This page follows a minibinder, a small designed protein of 66 residues, as it is changed step by step against NusG from the bacterium Holospora. NusG is a transcription factor that associates with RNA polymerase and influences elongation and termination. The sequence used here may be a single domain of the protein.

Target sequence: MGMNNALRWYILRVISNAETSIALEVEKQLKDAGLWKDIYQTLVVSKKIEVVRRGVRQQINEKLFPGYVFVRLILTDSLSDVIRNTSRVLGFLGNDSGPQCLSDEEVEKMLHQASQEVSPSSVPRTLEVGQIIKISGGLFSAMEGMIESKDLLKQRVKVSISILGRLTAVDLGFDQVEIIEE

Every structure and every outcome below is computed, not measured: the effects are what a structure prediction model expects, and real binding may differ.

The site on the target combines a greasy surface with charged surroundings. Ile11, Phe65, Pro66, Tyr68, Phe70, Leu93, Leu102, Met110 and Val118 offer hydrophobic contact. Glu62 and Glu106 are negative, while Arg13, Lys47, Arg53, Arg54 and Arg57 are positive.

Starting binder sequence: SSARMFLYGMMAFIYLKRLIRYIGLKAIEKLPDELAEEAEEKLDAYLEKMTKEMIEYLEKEQEKNQ

Structure prediction before any mutation:
Amino acid sequence: MGMNNALRWYILRVISNAETSIALEVEKQLKDAGLWKDIYQTLVVSKKIEVVRRGVRQQINEKLFPGYVFVRLILTDSLSDVIRNTSRVLGFLGNDSGPQCLSDEEVEKMLHQASQEVSPSSVPRTLEVGQIIKISGGLFSAMEGMIESKDLLKQRVKVSISILGRLTAVDLGFDQVEIIEE
Amino acid sequence: SSARMFLYGMMAFIYLKRLIRYIGLKAIEKLPDELAEEAEEKLDAYLEKMTKEMIEYLEKEQEKNQ
């Protein structure tokens, strides 16, 4: 059995600025060929970001991998042929041995990391002991606390928060805190 | 694998773009409103140029692997 019989993620190179329509067209072409299964998936990786333009707060969708579409498939030669022949699909990311895949765990890690915000707390010199911060992730999200210490080597901070009237120290990553400015 | 290297390289690039956008927008907040529009347009143009150059780089690397 030389065929891949496991569900894996693959990356398609596509014409940029049309990723969503190309993903839908790939699905359509596979369905028309009788090759689509409900466990298969296409994914255009994007993130809602909030911008202020001319004093107006608005949300836009930022495509994180312009020109690329992720697909989750049990890849066969038949599937590959249909996908490669789909309009505006340039091919699979891979080498001379064929398309290269990613595990579910790798893609899930990427999606988790892609959802994280960049803030002053990701710049170590902006976090100082005694500063009041807002927790932006984890079990204590939206709570406020005071920085008690920081560890630049591990990129972590110890933050004192109030839970039911008791001060509790929690250990957080730099990406889990935001500075509250007056 | 080369797909794994692509993924992690693009994640680093995405992080860099977000850092530049964040720093740029914080600086723009300090400008008078009449200057902020031009500054935001320049920031957007800079980030678009960065993205275009990265895509061109990746396309050239794909051609070399053909």
């Amino acid at each position: 059995m030389g065929m891949n019989n496991a569900l894996r993620w693959y990356i398609l190179r596509v014409i940029s600025n049309a990723e969503t329509s190309i993903a839908l067209e790939v699905e359509k072409q596979l369905k028309d060929a009788g090759l689509w299964k409900d466990i298969y998936q296409t994914l255009v990786v994007s993130k809602k970001i909030e911008v202020v333009r001319r004093g107006v707060r608005q949300q836009i969708n930022e495509k994180l991998f312009p020109g690329y579409v992720f697909v989750r498939l049990i890849l066969t030669d038949s599937l590959s042929d249909v996908i490669r022949n789909t309009s505006r699909v340039l091919g699979f990311l891979g080498n001379d041995s064929g398309p290269q895949c990613l595990s579910d765990e790798e893609v899930e890690k990427m999606l988790h990391q892609a959802s994280q915000e960049v803030s002053p707390s990701s710049v170590p010199r902006t976090l100082e002991v005694g500063q009041i911060i807002k927790i932006s992730g984890g079990l204590f999200s939206a709570m406020e606390g005071m920085i008690e210490s920081k560890d630049l080597l591990k990129q972590r901070v110890k933050v004192s928060i109030s839970i039911l009237g008791r001060l509790t120290a929690v250990d957080l990553g730099f990406d889990q805190v935001e500075i509250i400015e007056e | 694998s080369s797909a794994r290297m692509f993924l992690y390289g693009m994640m680093a690039f995405i992080y860099l773009k977000r850092l530049i956008r964040y720093i740029g927008l914080k600086a723009i907040e300090k400008l008078p409103d009449e200057l902020a529009e031009e500054a935001e347009e320049k920031l957007d143009a800079y980030l678009e140029k960065m993205t275009k150059e990265m895509i061109e780089y990746l396309e050239k690397e794909q051609e070399k692997n053909q």

The binder has two helices. In the starting model, helix 1 supplies most of the contacts. Its Phe6, Leu7, Met10, Met11 and Ile14 cover the target's hydrophobic patch, Arg4 pairs with the target's Glu106, and Lys17, Arg18 and Arg21 pair with the target's Glu62. Near the start of the chain, Ser2 and Ala3 hydrogen-bond to the target's Gln100. Helix 2 adds Asp44, which pairs with the target's Arg53, and Thr51, Ile55, Leu58 and Gln62. Each step below is compared with the working design, meaning the best version so far.

Step 1 makes the mutation E40L in helix 2. It is predicted to be tolerated, with no real change in binding, and the working design stays as it is. Glu40 lies only loosely against the target's Val52, Arg53 and Arg54, whereas Leu40 makes firmer contact with Val52. Elsewhere, the binder's Ala3 loses its contact with the target's Leu102. The gain and the loss may roughly cancel.

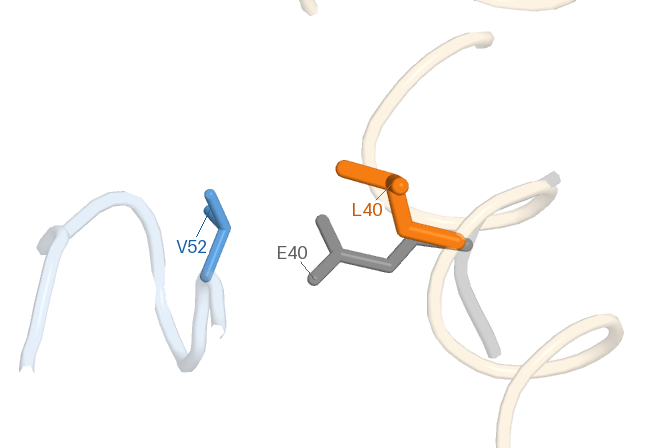
Close-up of E40L beside the target's Val52, with the old side chain in gray, the new one in orange and the target in blue. Here and below, any dashes link polar atoms that lie close in one sampled model; only those that persist from model to model count as bonds in the text.

Step 2 makes the mutation F6L in helix 1. By the model, the binder is about as likely to bind as before, so the mutation is not carried forward. Phe6 sits among the target's Ile11, Phe65, Tyr68 and Leu93; Leu6 keeps only a light touch on Leu93. The pose shifts, the binder's Glu48 gains a salt bridge with the target's Arg53, and Ala3 and Arg4 lose packing. Leucine is smaller than phenylalanine but still hydrophobic, which may be why the loss of contact costs so little here.

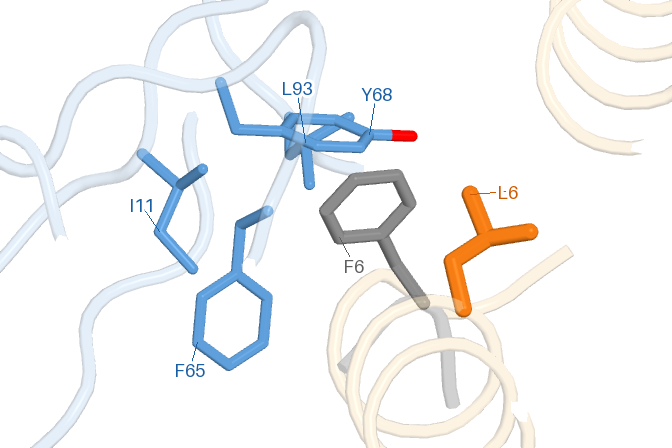
Close-up of F6L with the target's Ile11, Phe65, Tyr68 and Leu93.

Step 3 makes the mutations D44N/I55M, both in helix 2. The pair is computed to be favorable, and it enters the working design. Asp44 gives up its salt bridge with the target's Arg53, and Asn44 only brushes Val51 and Val52. Residue 55 rests on the target's Pro66 both before and after. The pose also shifts. The listed contacts do not explain the improvement, and nothing here separates the two mutations.

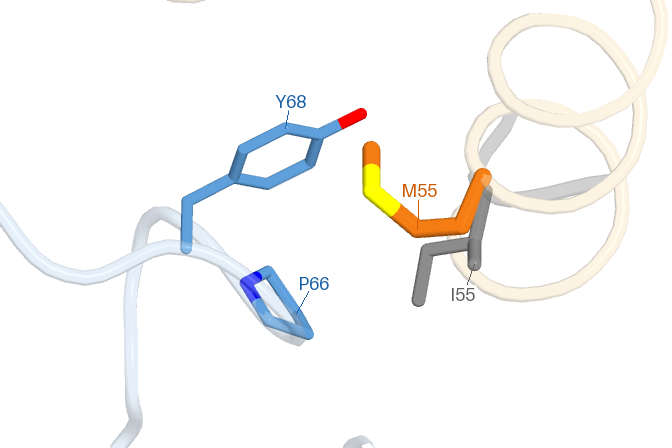
Close-up of I55M with the target's Pro66 and Tyr68.

Step 4 makes the mutations M11Y/I20W/Y46I. Together they are predicted to be severely damaging, and the working design is kept. Before the change, Met11 packs against the target's Met110 and Gln113, while Ile20 and Tyr46 have no steady contact with the target. Afterwards the model no longer settles on a reliable placement for the binder, so the new contacts cannot be read. The bulkier, more rigid Tyr11 may fit poorly where a flexible methionine sat, but the other two changes could be just as responsible.

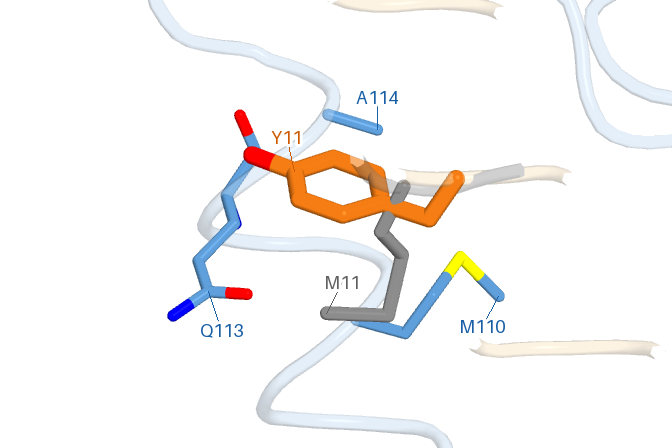
Close-up of M11Y with the target's Met110, Gln113 and Ala114.

Step 5 makes the mutations A3L/M5D/E40I. The modelled interface deteriorates, and none of the three is kept. Leu3 actually reaches more of the target than Ala3 did, touching Ile11, Leu93, Gln100, Cys101 and Leu102, and its backbone hydrogen bond to Gln100 survives. Asp5 has no steady contact, as Met5 had none. Glu40, by now packed on Val52 and paired with the target's Arg57, becomes an Ile40 that barely meets Arg53. The pose shifts, and Arg4, Phe6 and Leu7 each lose a contact. The larger Leu3 may displace its neighbors, though the trio cannot be untangled.

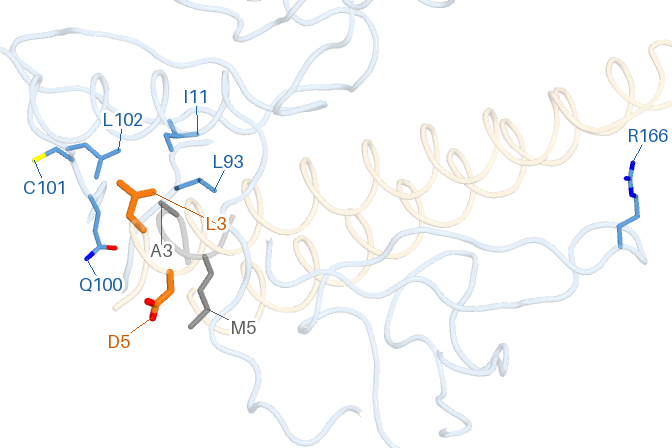
Close-up of A3L and M5D with the target's Ile11, Leu93, Gln100, Cys101, Leu102 and Arg166.

Step 6 makes the mutations F6H/L16E/L19A, all in helix 1. The binder is far less likely to bind, by the model, and the working design is unchanged. Phe6 packs on the target's Ile11, Phe65, Tyr68 and Leu93, Leu19 lightly touches Val118, and Leu16 has no steady contact. The mutant gives no dependable pose. All three changes reduce hydrophobic character, a plausible reason for the failure, but no single one can be blamed.

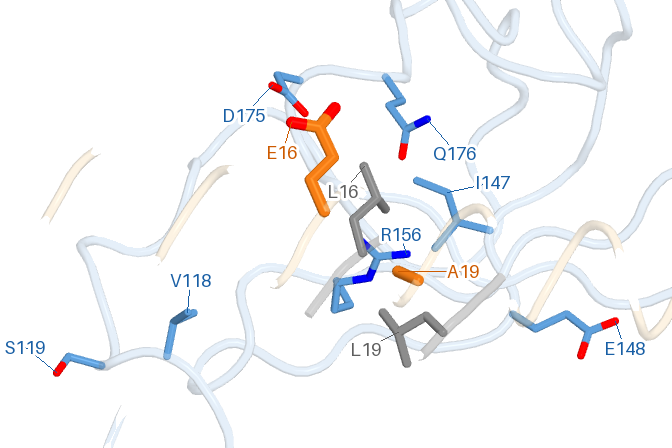
Close-up of L16E and L19A with the target's Val118, Ser119, Ile147, Glu148, Arg156, Asp175 and Gln176.

Step 7 makes the mutations M10V/R21H/E37N. This set is computed to be strongly unfavorable, and it is dropped. In the working design, Met10 packs on the target's Phe65, Arg21 forms a salt bridge with Glu62, and the side chain of Glu37 hydrogen-bonds to the backbone of Gly55. The model finds no trustworthy pose for the mutant. Valine is shorter than methionine, and histidine is a weaker positive partner than arginine, so two useful contacts may suffer at once. Which change matters most stays open.

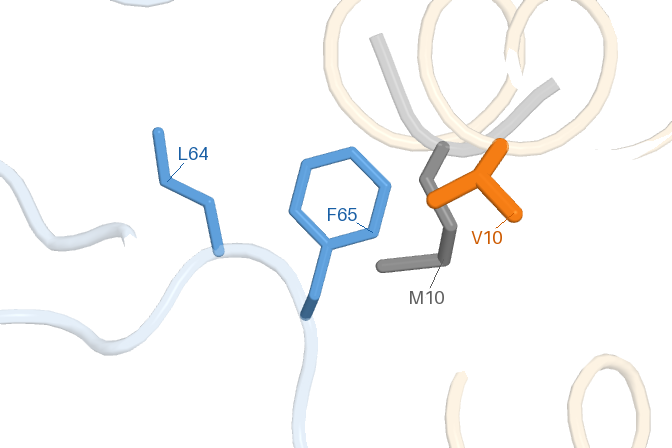
Close-up of M10V with the target's Leu64 and Phe65.

Step 8 makes the mutation R18K in helix 1. It is predicted to be advantageous and becomes part of the working design. Both side chains hydrogen-bond to the backbone of the target's Ala114 and Gln116, and both pack on Ala114. Both also place a positive charge near the target's Lys47, but only Arg18 packs against that lysine. The slimmer Lys18 may therefore ease an awkward contact between like charges while keeping the useful ones. As the only change in the step, it can take the credit.

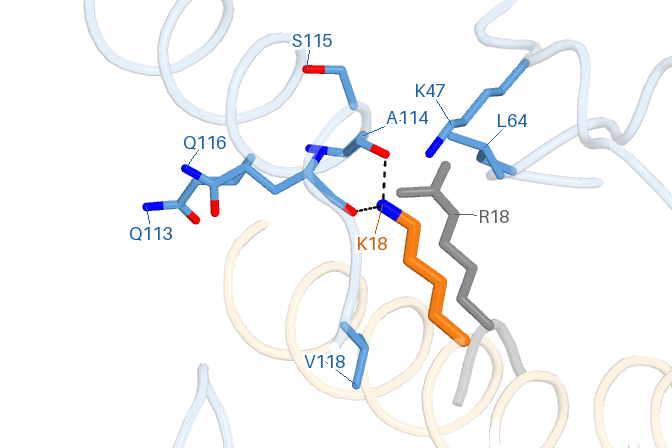
Close-up of R18K with the target's Lys47, Leu64, Gln113, Ala114, Ser115, Gln116 and Val118.

Step 9 makes the mutations F6W/K17R/D33N. The combination is predicted to be highly damaging, and the working design stands. Yet Trp6 retains all of Phe6's contacts and adds the target's Phe70, Arg17 keeps the salt bridge with Glu62, and residue 33 has no steady contact in either version. The contacts do not account for the drop. Tryptophan's extra bulk could strain the fit, but that remains a guess.

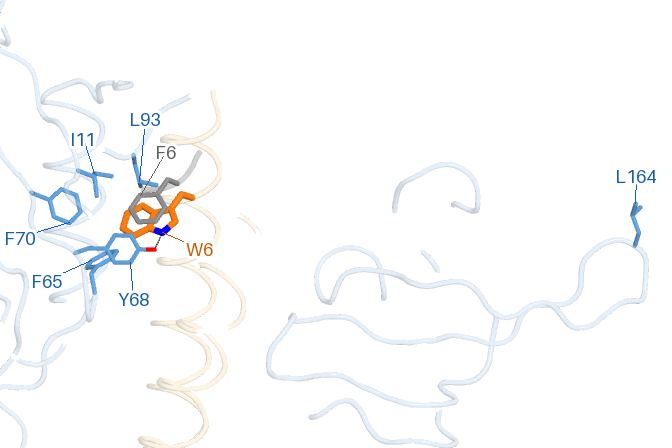
Close-up of F6W with the target's Ile11, Phe65, Tyr68, Phe70, Leu93 and Leu164.

Step 10 makes the mutations S1N/M11L. The pair is computed to be unfavorable, and it is set aside. Asn1 gains packing on the target's Gln100 and a hydrogen bond to the backbone of Cys101, where Ser1 barely reached Gln100. Leu11 keeps Met110 and Gln113 and adds Ala114. The one listed loss is a hydrogen bond from the binder's Gln62 to the target's Tyr68. That seems too little to explain the result, and the two mutations are not separated.

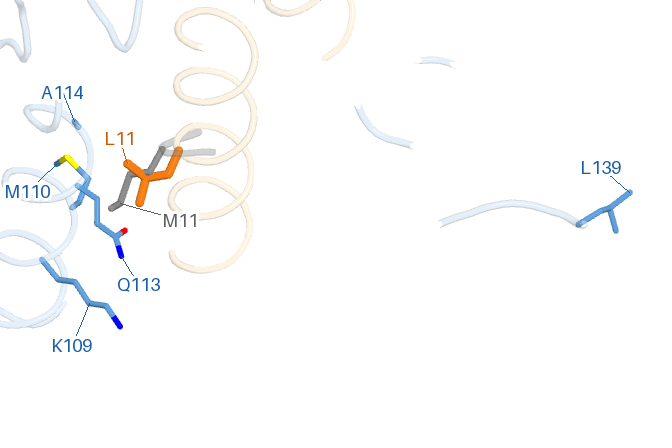
Close-up of M11L with the target's Lys109, Met110, Gln113, Ala114 and Leu139.

Step 11 makes the mutations R4K/M5I/N65Y. The modelled interface improves, and all three are carried forward. Lys4 keeps both the packing and the salt bridge that Arg4 had with the target's Glu106. Residue 5 has no steady contact before or after. Tyr65, near the end of the chain, gains a hydrogen bond to the target's Asn95 through its backbone, not its ring. The pose shifts too: Ser1 now bonds to the backbone of Cys101 and Ser2 to Asn95, while Gln62 lets go of Arg13. The new polar contacts at the chain ends may help, but the credit belongs to the group.

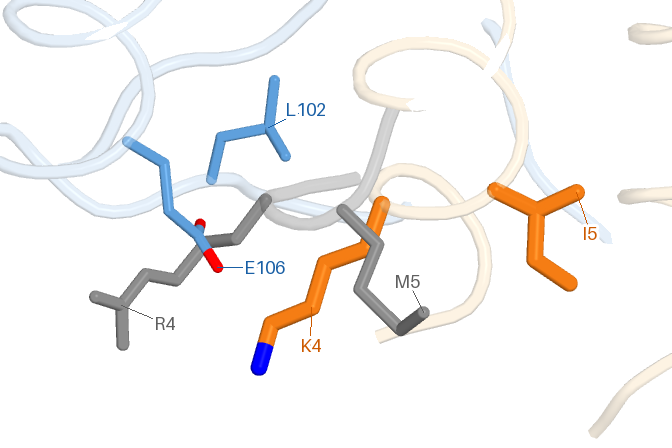
Close-up of R4K and M5I with the target's Leu102 and Glu106.

Step 12 makes the mutations K52E/E63R, both in helix 2. They are predicted to be neutral as a pair, and the working design does not change. Residue 52 has no steady contact in either form, and residue 63 only skims the target's Gly94 and Asn95 in both. The binder's Glu40 gains packing on Val52, while Glu59 loses a hydrogen bond to Tyr68. With so little altered at the interface, a flat result is unsurprising.

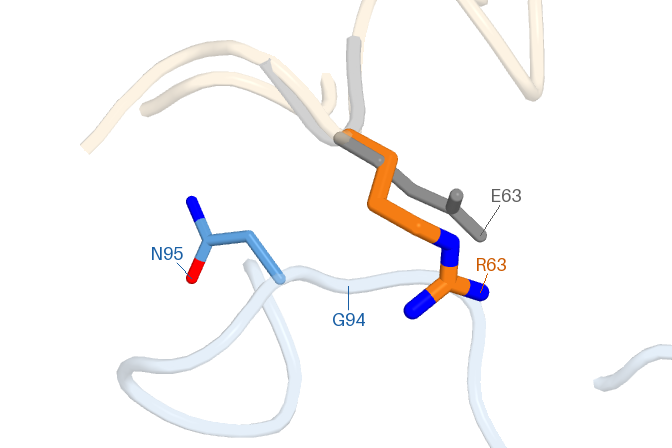
Close-up of E63R with the target's Gly94 and Asn95.

Step 13 makes the mutation F6T in helix 1. Alone, it is computed to be very unfavorable, and it is rejected. Phe6 packs on the target's Ile11, Phe65, Tyr68 and Leu93; Thr6 holds on to Leu93 only. The pose shifts, and the hydrogen bonds from Ser1 to Cys101 and from Ser2 to Asn95 disappear, although Met10 now reaches Tyr68. Threonine is small and partly polar, so it probably cannot fill this greasy position.

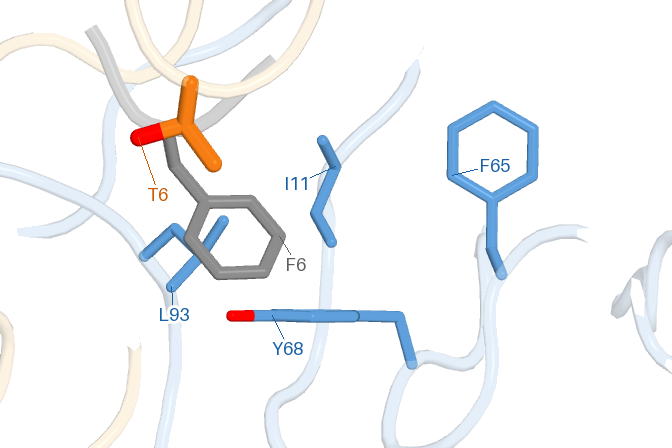
Close-up of F6T with the target's Ile11, Phe65, Tyr68 and Leu93.

Step 14 makes the mutations E40W/E63R. The model expects them to be tolerated, with no clear gain, so neither is adopted. Glu40 loses its hydrogen bond to the backbone of the target's Val52, and Trp40 packs on Val51 instead. Arg63 settles more firmly on Asn95 than Glu63 did. A polar contact is exchanged for a hydrophobic one, and the two may be worth about the same here.

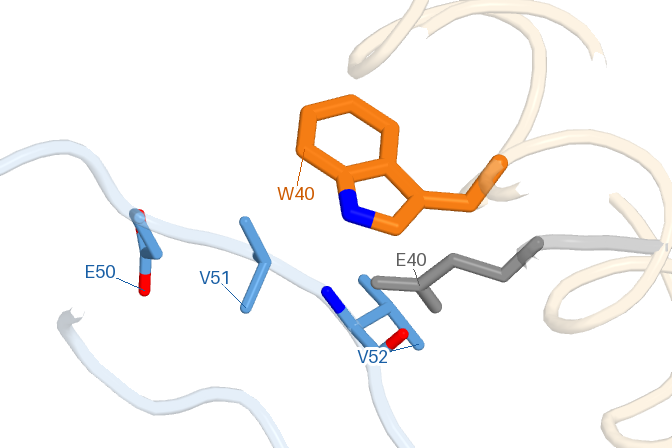
Close-up of E40W with the target's Glu50, Val51 and Val52.

Step 15 makes the mutations K52E/M55I/E63R. The trio is more likely to bind, by the model, and it joins the working design. Ile55 still packs on the target's Phe65 and Tyr68, though it gives up Pro66. Arg63 sits near Arg13, a like charge that offers no obvious benefit. Met11 gains a backbone hydrogen bond to Gln113, and Glu59 loses its bond to Tyr68. Since K52E/E63R made no difference to this same working design in step 12, M55I appears to supply the gain, at least alongside them. Isoleucine's stiffer side chain may suit this spot better.

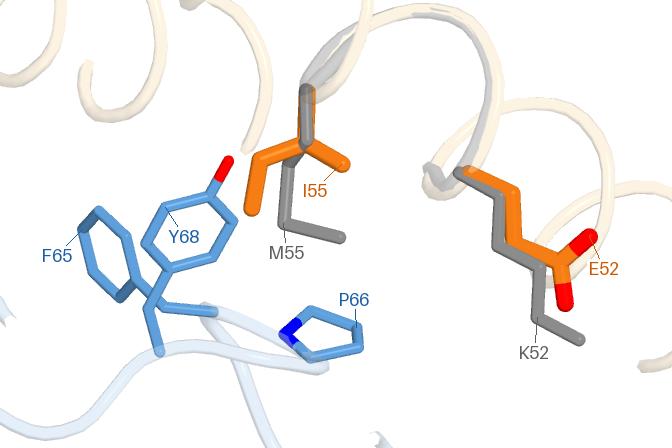
Close-up of M55I and K52E with the target's Phe65, Pro66 and Tyr68.

Step 16 makes the mutations S1N/K4R. They are predicted to be damaging together, and the working design is retained. Asn1 still hydrogen-bonds to the backbone of the target's Cys101, and Arg4 still packs on and pairs with Glu106. What goes missing is next door: Ser2 loses its hydrogen bonds to Asn95 and Gln100. The larger Asn1 may disturb that neighbor, but K4R could contribute as well.

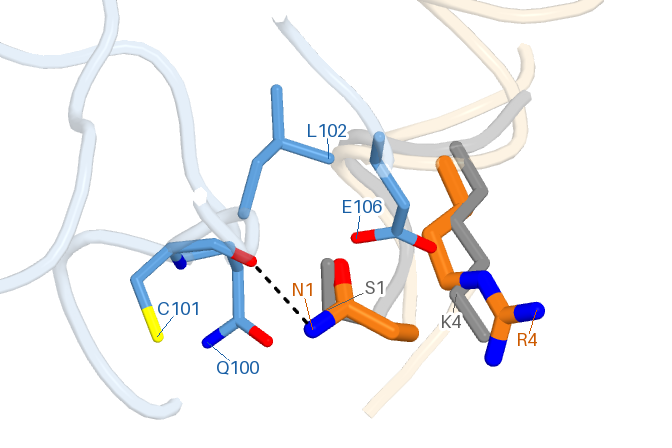
Close-up of K4R and S1N with the target's Gln100, Cys101, Leu102 and Glu106.

Step 17 makes the mutations Y15W/R63N. The modelled interface deteriorates sharply, and both are discarded. Tyr15 only grazes the target's Gln113 and Pro124, while Trp15 packs on Val118 and Ser122. Asn63 removes the like charge near Arg13, and Glu59 now pairs with that arginine. Against these gains, Ser1 and Ser2 lose their hydrogen bonds and Phe6 loses Ile11. The bulk of Trp15 may shift helix 1 at the expense of its far end, though R63N is not ruled out.

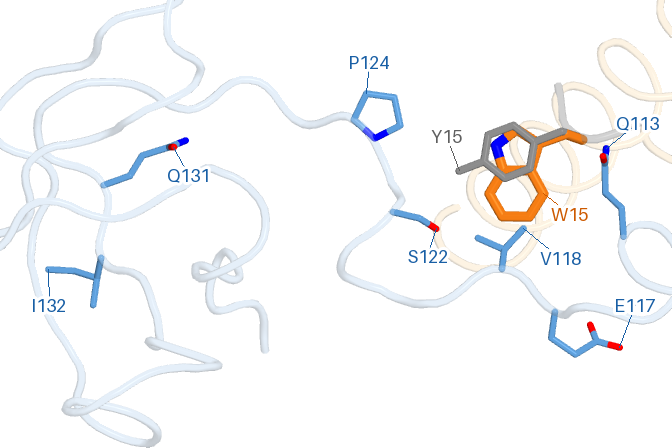
Close-up of Y15W with the target's Gln113, Glu117, Val118, Ser122, Pro124, Gln131 and Ile132.

Step 18 makes the mutations S1Q/A12P/Y65N. The set is computed to be strongly unfavorable, and the working design remains that of step 15. Gln1 packs on the target's Gln100 but loses Ser1's bond to the backbone of Cys101, and Asn65 loses the backbone bond to Asn95. Pro12 falls in the middle of helix 1. Proline disrupts helices, so it is the likeliest cause, and the pose does shift, with Phe6 losing Ile11 and Lys4 losing Glu106. The other two changes may add to the harm.

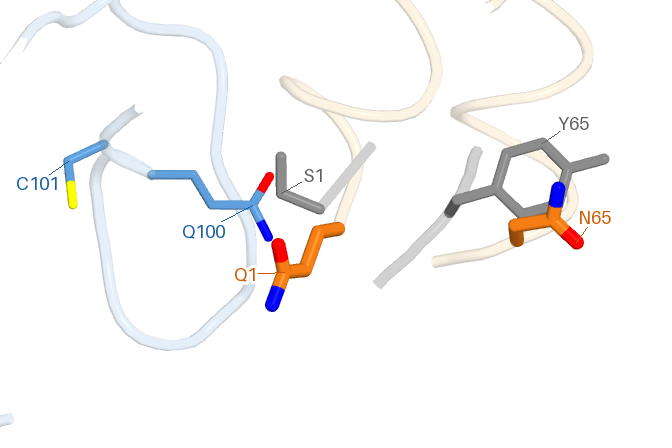
Close-up of S1Q and Y65N with the target's Gln100 and Cys101.

The best design overall is therefore the one reached at step 15. It differs from the start by R4K, M5I, R18K, D44N, K52E, E63R and N65Y, with residue 55 back to isoleucine, and it is predicted to bind far better than the starting design.

Final binder sequence: SSAKIFLYGMMAFIYLKKLIRYIGLKAIEKLPDELAEEAEEKLNAYLEKMTEEMIEYLEKEQRKYQ

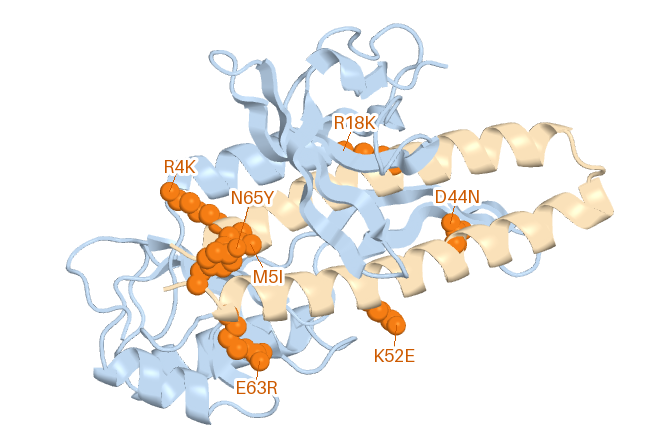
The whole final complex, with the target in pale blue, the binder in pale orange and the side chains that differ from the start as orange spheres.

What this target wants, as far as the predictions show, is a hydrophobic face on helix 1 framed by well-placed charges. Position 6 is the clearest case. Phenylalanine meets the target's Ile11, Phe65, Tyr68 and Leu93; leucine is tolerated in the starting design, threonine alone is very damaging, and histidine and tryptophan appear only in failed combinations. Around it, Leu7, Met10, Met11 and Ile14 extend the greasy contact. No replacement tried at 10 or 11 is favored, though each came with other changes.

The target's acidic residues call for positive partners: Lys4 for Glu106, and Lys17 and Arg21 for Glu62. Arginine at 4 makes the same contacts as lysine, so the preference for lysine there is uncertain. At position 18, near the target's Lys47, lysine is favored over arginine by a single, isolated change.

At the start of the chain, a small Ser1 looks best. Asparagine and glutamine there occur only in losing sets, even when they make contacts of their own. On helix 2, position 40 is forgiving: leucine alone is neutral, tryptophan is neutral alongside E63R, and isoleucine appears only in a losing trio. Position 55 wants a hydrophobic side chain. Isoleucine is favored in the later design, although methionine came in with an earlier gain shared with D44N.

The predictions favor avoiding proline within helix 1, polar replacements at position 6, and extra aromatic bulk at positions 6, 11 and 15, with the caution that most of these were tested in company. They also show that more contacts do not guarantee a better design: Trp6, Leu3 and Leu11 all touch more of the target, yet each belongs to a set that is predicted to do worse.